Successive edits to a minibinder against a LuxR family transcriptional regulator

Target, a LuxR family transcriptional regulator from Sphingomonadaceae (possibly one domain of it): MEYFGENRLTARECEVLDLVSHGLSAKAIARRIAIAPRTVERHIDNVRLKVGGRNRAHMIARAWANGLLVITRSTHGVSAAL
Starting binder, a minibinder of 73 residues: QSIPEILIKIAIEDYKKERKDFKKEYKENNKEEVSDDDEKKFLEDFAKDMFEGFPEEGEIVQKEFIKRVKKLQ

Predicted complex (target, then binder):
Amino acid sequence: MEYFGENRLTARECEVLDLVSHGLSAKAIARRIAIAPRTVERHIDNVRLKVGGRNRAHMIARAWANGLLVITRSTHGVSAAL
Amino acid sequence: QSIPEILIKIAIEDYKKERKDFKKEYKENNKEEVSDDDEKKFLEDFAKDMFEGFPEEGEIVQKEFIKRVKKLQ
């Protein structure tokens, strides 16, 4: 349930997915991890295609349903409530 | 912690970008501003497309998204 088979996300894709799941725009992500915004958009598209999302919101919803994301629990106090 | 809140936030950000582009393109193509009716239709079409095929609670998230967008306007 937590494994998505042969369409594994790269380390960078996981990082970008995590930041998108916290509501950061591609531009904000680009500043955070010091890469071009176009590169961030490419990572988002790759994640979306691997996850099967039609858009960013759908991508996050599917990632959550498939166990790829537990990140919303990482806010202060939320991780303790696991 | 609240996955619906994150989904709505993402959708609002995407909506703001697409609304801006829609209004710009509309004005360029038609030489007039988008009507209120056309803008309302754009919001409803955007929301339907954005949340189509969502796993569970998609309709609830869509309604809340529309409610919040209308409150911003």

The site centres on the target's stretch from R54 to A65. R54 and N55 lie in a loop, and a helix follows, carrying R56, A57, H58, I60, A61, R62, W64 and A65. I71, V78 and L82 lie near it, as do S21 and H22 from another helix. The surface therefore offers positive charge at one end and greasy, partly aromatic surface at the other. The binder is built from three helices. Structures and outcomes alike are computed, not measured: each mutant is judged by how good its interface looks in a predicted structure. Each is compared with the baseline, the best design so far.

1. The first mutant carries two edits, D14->G in helix 1 and E52->Y in helix 2. The starting design has no reliably predicted placement on the target, so neither old residue can be assigned a contact. Predicted affinity is lower, and the starting design remains the baseline. G14 and Y52 cannot be placed with confidence either, so the contacts offer no explanation.

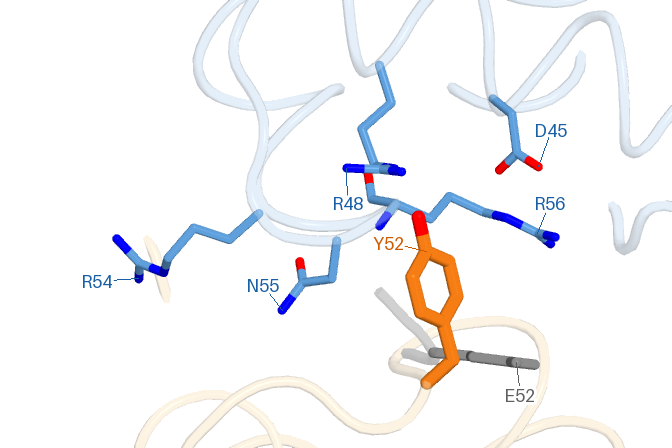
Close-up of E52->Y with the old side chain in gray, the new one in orange and target residues D45, R48, R54, N55 and R56 in blue. Throughout, dashed lines are the polar contacts of just the one model drawn; only those that persist from model to model count as bonds in the text.

2. Two neighbours in helix 2 change together, D49->E and M50->V. Again, no contacts can be assigned to the old residues. This mutant is predicted to bind better and becomes the baseline. E49 now packs against the target's R54 and forms a salt bridge with it, while its backbone hydrogen-bonds to H58; V50 packs against A57 and H58. An acid facing R54 is a sensible charge match, but the two edits cannot be separated.

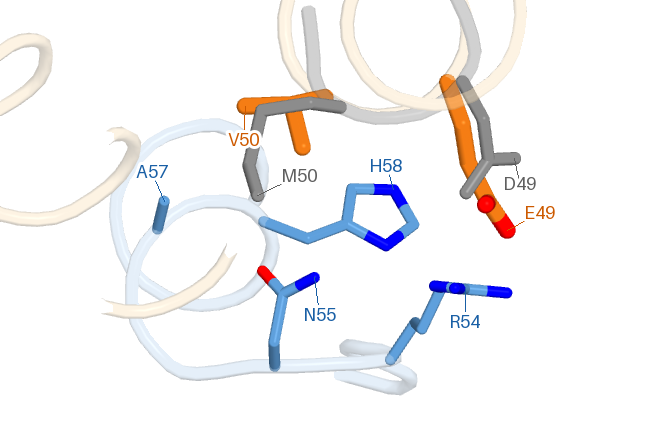
Close-up of D49->E and M50->V with target residues R54, N55, A57 and H58.

3. A single edit, P4->L, falls near the start of helix 1, where P4 packs against the target's W64. Predicted affinity is essentially unchanged, and P4 stays in the baseline. L4 rests on the same tryptophan, which probably explains the small effect: one greasy side chain replaces another.

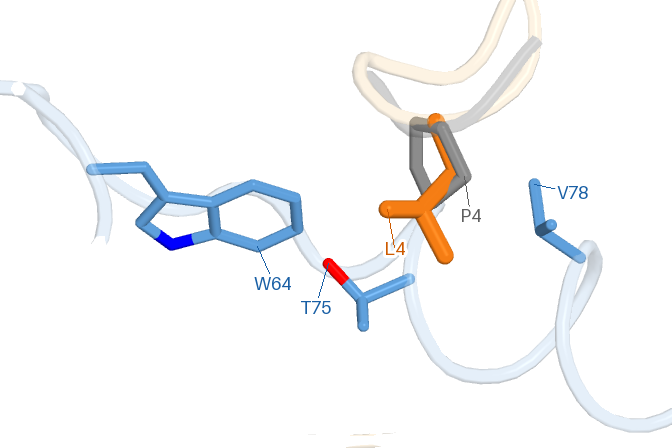
Close-up of P4->L with target residues W64, T75 and V78.

4. The next edit is D14->P, in the middle of helix 1. D14 packs against the target's N55, and its side chain hydrogen-bonds to the backbone of R56 and A57. The mutant is predicted to bind far worse, and the edit is dropped. No reliable placement remains. Proline has no polar side chain to replace the lost hydrogen bonds, and it probably also strains the helix.

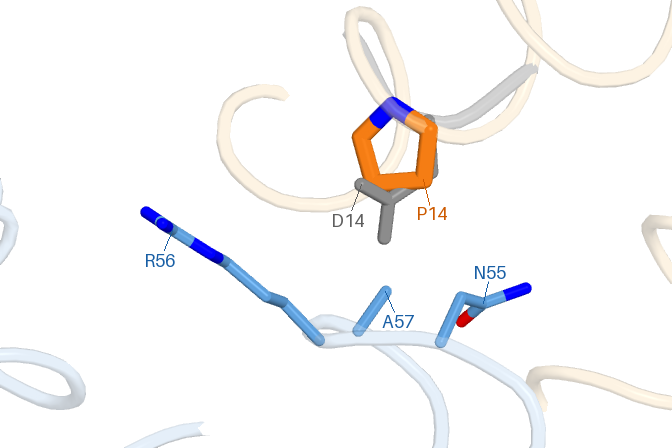
Close-up of D14->P with target residues N55, R56 and A57.

5. This mutant combines I10->S in helix 1 with F46->T in helix 2. I10 packs against the target's R56, A57 and I60, whereas F46 makes only slight contact with N55. Predicted affinity is much lower, and the baseline stands. Neither new residue can be placed with confidence. Small, polar S10 is likely a poor substitute for a greasy side chain beside A57 and I60, though F46->T may contribute.

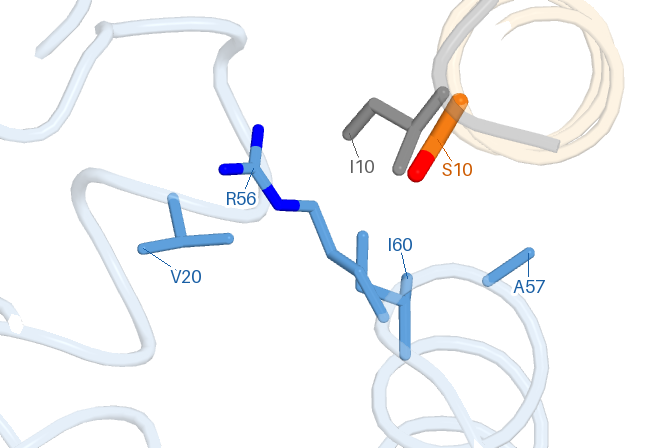
Close-up of I10->S with target residues V20, R56, A57 and I60.

6. Position 4 changes again, alone, by P4->I. The baseline's P4 still packs against W64. This time the mutant is predicted to bind better, and I4 enters the baseline. I4 touches the same tryptophan as P4 did, and as L4 did in the third mutant, so the listed contacts do not show why isoleucine does better.

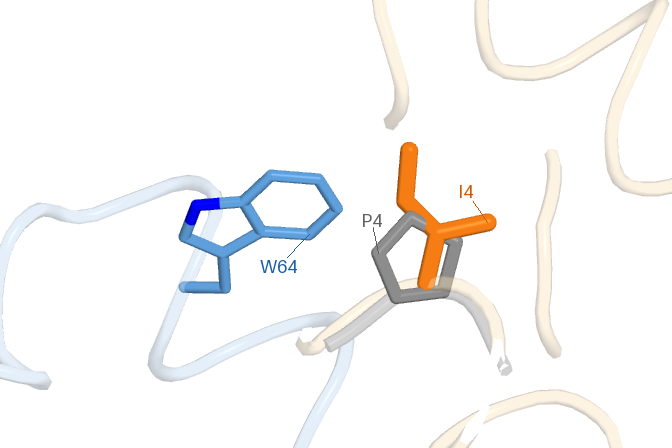
Close-up of P4->I with target residue W64.

7. Two helix 1 edits follow, I4->Q and E18->G. I4 packs against W64; E18 forms a salt bridge with the target's R54 and a hydrogen bond to N55. The mutant is predicted to bind worse, so both old residues stay. The pose shifts, and neither Q4 nor G18 holds a steady contact. The likely cost is a greasy contact at one end of the helix and a charged one at the other, in unknown proportion.

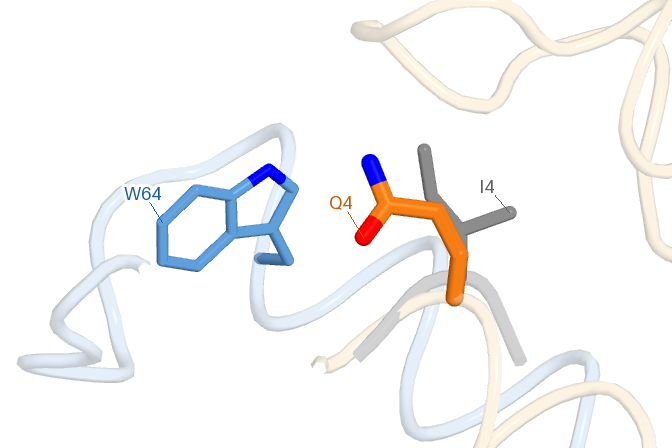
Close-up of I4->Q with target residue W64.

8. Here E13->P in helix 1 joins E49->V in helix 2. E13 forms a salt bridge with the target's R56. E49 packs against R54, forms a salt bridge with it, and hydrogen-bonds to H58 through its backbone. Predicted affinity falls steeply, and neither edit is kept. P13 has no steady contact; V49 packs against R54 and H58 and keeps the backbone hydrogen bond, but not the salt bridge. I4 also loses W64, and D14 loses a salt bridge with R56. Removing two acids from an arginine-rich surface plausibly hurts.

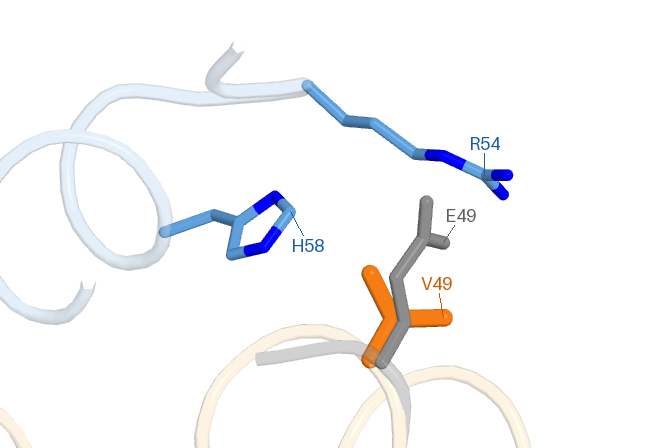
Close-up of E49->V with target residues R54 and H58.

9. The edits are F46->M in helix 2 and F54->L in the loop after it. F46 only grazes R54 and N55, while F54 packs against the target's A61 and W64. The mutant is predicted to bind better, and both edits join the baseline. M46 now packs against R54, and L54 keeps both of F54's partners. The gain comes even though E13 and D14 lose their salt bridges with R56. The fuller contact at position 46 may help, but the pair is not separated.

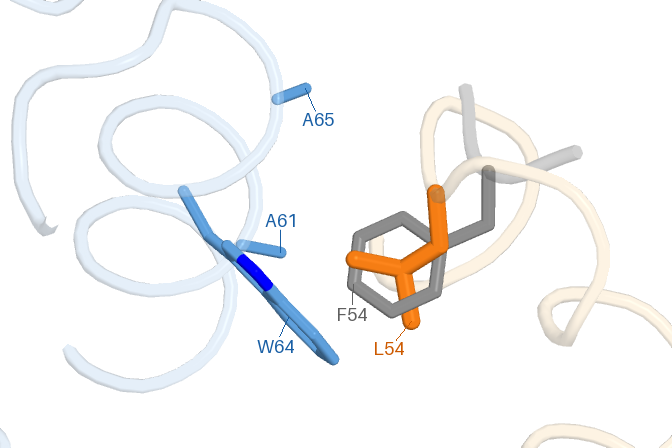
Close-up of F54->L with target residues A61, W64 and A65.

10. K9->R in helix 1 is paired with E52->G in helix 2. Neither K9 nor E52 has a steady contact with the target. Predicted affinity barely moves, and the baseline is kept. R9 and G52 make no steady contact either, which fits the flat result.

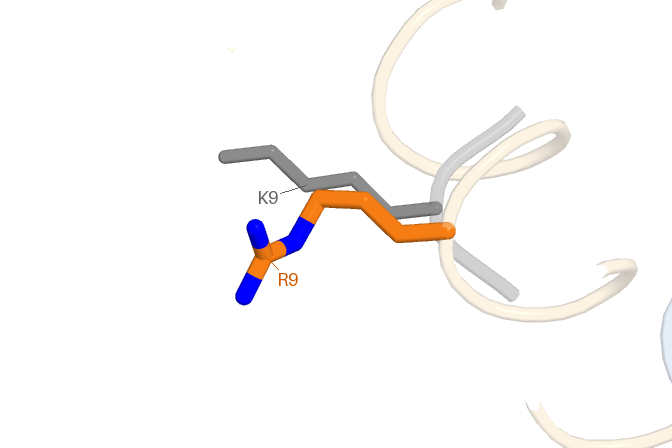
Close-up of K9->R, with no target residue near enough to be drawn.

11. Two larger aromatics are introduced, I4->Y and M46->W. I4 packs against W64, and M46 against R54. The mutant is predicted to bind worse, leaving the baseline as it was. Y4 gains G77 and V78 while keeping W64, I3 reaches I71, and E13 and D14 regain salt bridges with R56. Against this, W46 only grazes N55, and E49 no longer packs against H58. The contacts do not settle why the losses outweigh the gains.

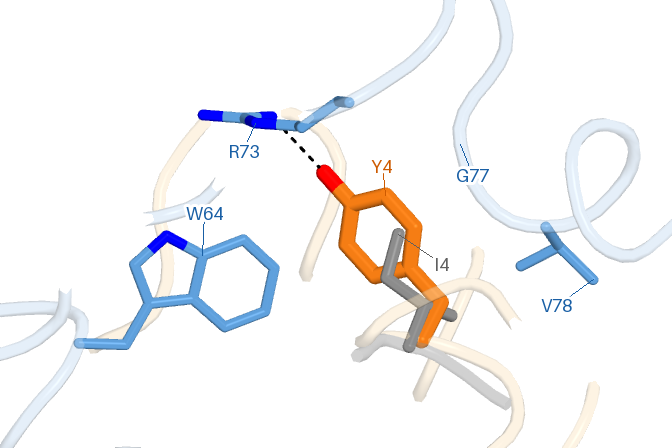
Close-up of I4->Y with target residues W64, R73, G77 and V78.

12. The only edit is K40->D, in helix 2. K40 has no steady contact with the target. The prediction is about the same, and K40 remains. D40 touches nothing steadily either; even a reversal of charge seems to matter little this far from the interface.

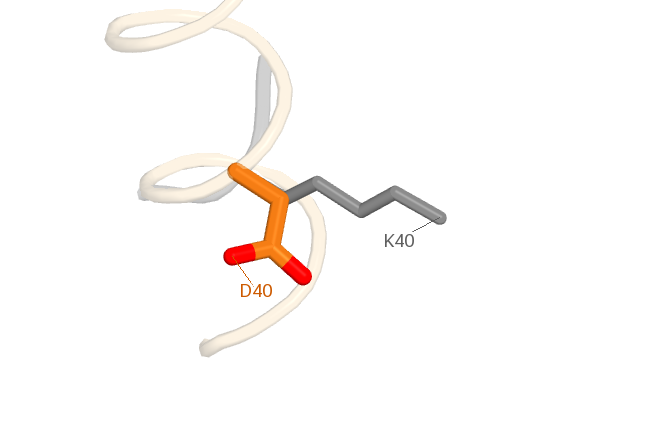
Close-up of K40->D, with no target residue near enough to be drawn.

13. Two prolines arrive together, I3->P at the start of helix 1 and G53->P in the loop after helix 2. I3 packs against W64; G53 has only a marginal contact with A65. Predicted affinity is higher, and both edits are carried forward. P3 packs against W64 and I71, and P53 against H58, A61 and R62. The pose shifts: V50 gains R54, E57 and I60 reach V78, and I6 loses S21. Proline offers a greasy surface that glycine lacks, which may help at position 53, but the edits' shares are unknown.

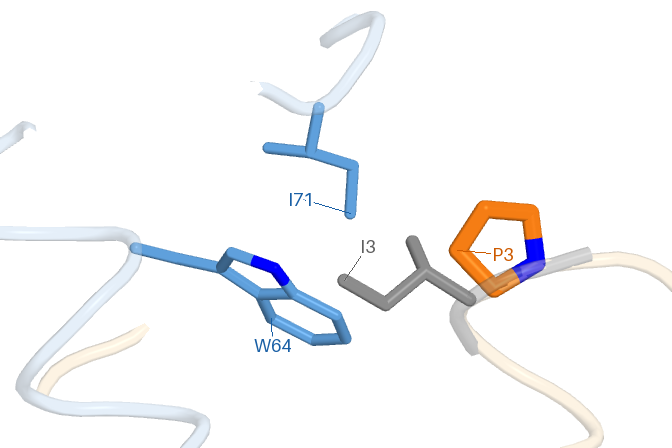
Close-up of I3->P with target residues W64 and I71.

14. Helix 1 takes L7->V and E18->R. L7 packs against the target's A57, I60 and W64, while E18 pairs with R54 and hydrogen-bonds to N55. The mutant is predicted to bind far worse, and the baseline holds. Neither new residue has a reliable placement. R18 would set positive charge against R54, a likely source of repulsion, while V7 is smaller than leucine; the two effects cannot be divided.

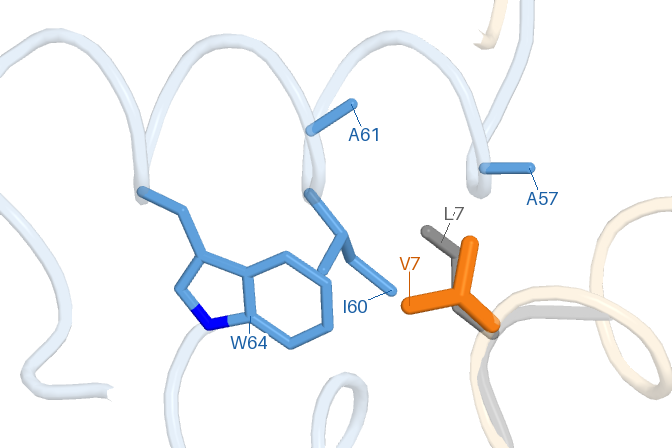
Close-up of L7->V with target residues A57, I60, A61 and W64.

15. Both edits remove an acid from helix 1: D14->N and E18->M. D14 packs against N55, hydrogen-bonds through its side chain to the backbone of R56 and A57, and again forms a salt bridge with R56. E18 holds R54 and N55 as before. Predicted affinity is far lower, and both acids stay. N14 keeps only the hydrogen bond to A57's backbone, and M18 grazes N55. M46 and V50 lose R54, and E57 loses V78. Loss of negative charge opposite two arginines is the likeliest cause.

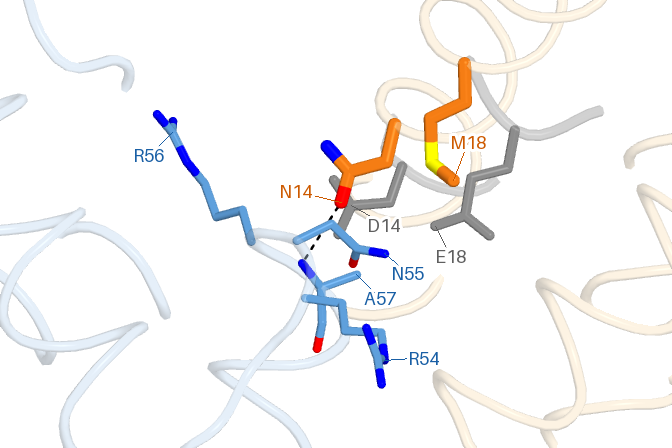
Close-up of D14->N and E18->M with target residues R54, N55, R56 and A57.

16. K17->F in helix 1 comes with E57->Q in helix 3. K17 sits close to the target's R56, an unfavourable pairing of like charges, and E57 packs against V78. The prediction hardly changes, and neither edit is adopted. F17 and Q57 find no steady contact, and I60 loses V78. Relief of repulsion may offset the lost packing, but this is uncertain.

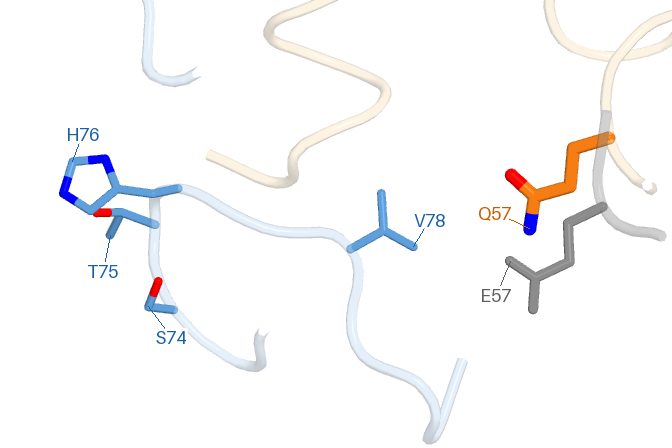
Close-up of E57->Q with target residues S74, T75, H76 and V78.

17. The edits are L7->A in helix 1 and M46->T in helix 2. L7 packs against A57, I60 and W64, and M46 against R54. The mutant is predicted to bind far worse and is set aside. Neither A7 nor T46 can be placed reliably. Both are smaller than the residues they replace, so lost greasy surface is a reasonable inference, with the blame undivided.

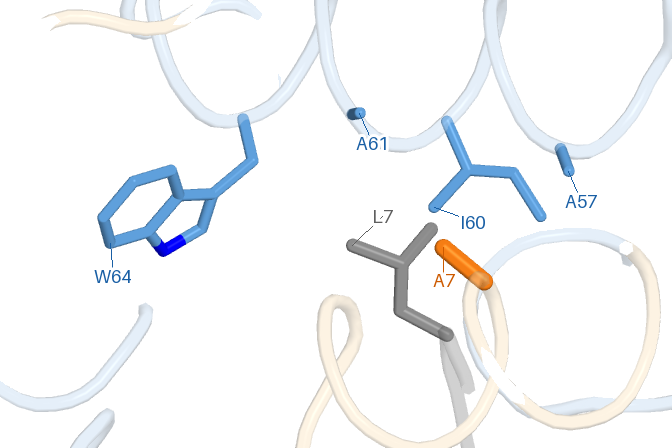
Close-up of L7->A with target residues A57, I60, A61 and W64.

The best design overall is the thirteenth mutant, which is predicted to bind far better than the starting design and has a confidently predicted interface.

Final binder: QSPIEILIKIAIEDYKKERKDFKKEYKENNKEEVSDDDEKKFLEDMAKEVFEPLPEEGEIVQKEFIKRVKKLQ

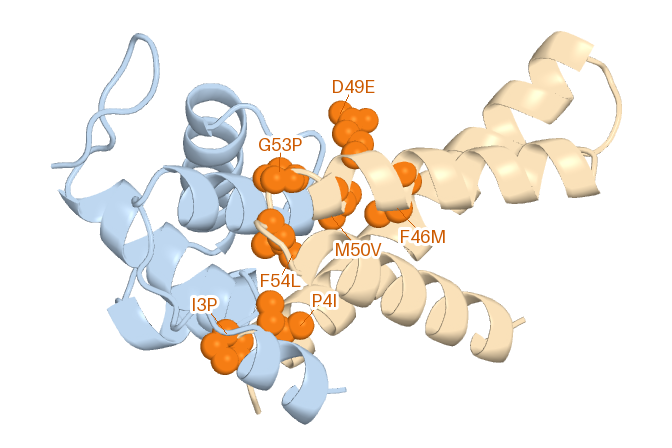
The whole final complex, with the target in pale blue, the binder in pale orange and the side chains that differ from the start as orange spheres.

What this target wants from a binder, as far as the predictions favor anything, is a greasy face with acids at one end. Along helix 1, L7 and I10 fill the surface around A57, I60 and W64, and every smaller replacement tried there comes with a much lower prediction, though always beside a second edit. Position 4 favors isoleucine, the one clear single-edit gain; leucine only matches proline, and glutamine and tyrosine appear in worse mutants.

The arginines R54 and R56 call for acids. D14 is the best supported, since proline alone is very damaging there and glycine and asparagine also accompany losses. E18 should stay acidic, as glycine, arginine and methionine all coincide with worse predictions. E49 is also favored, while the case for E13 is weaker, because its salt bridge comes and goes. At position 46, methionine looks preferable to threonine or tryptophan.

Prolines at positions 3 and 53 are favored as a pair, but proline at 13 or 14, within helix 1, is best avoided. Positions 9 and 40 lie away from the interface, and the edits tried there change little.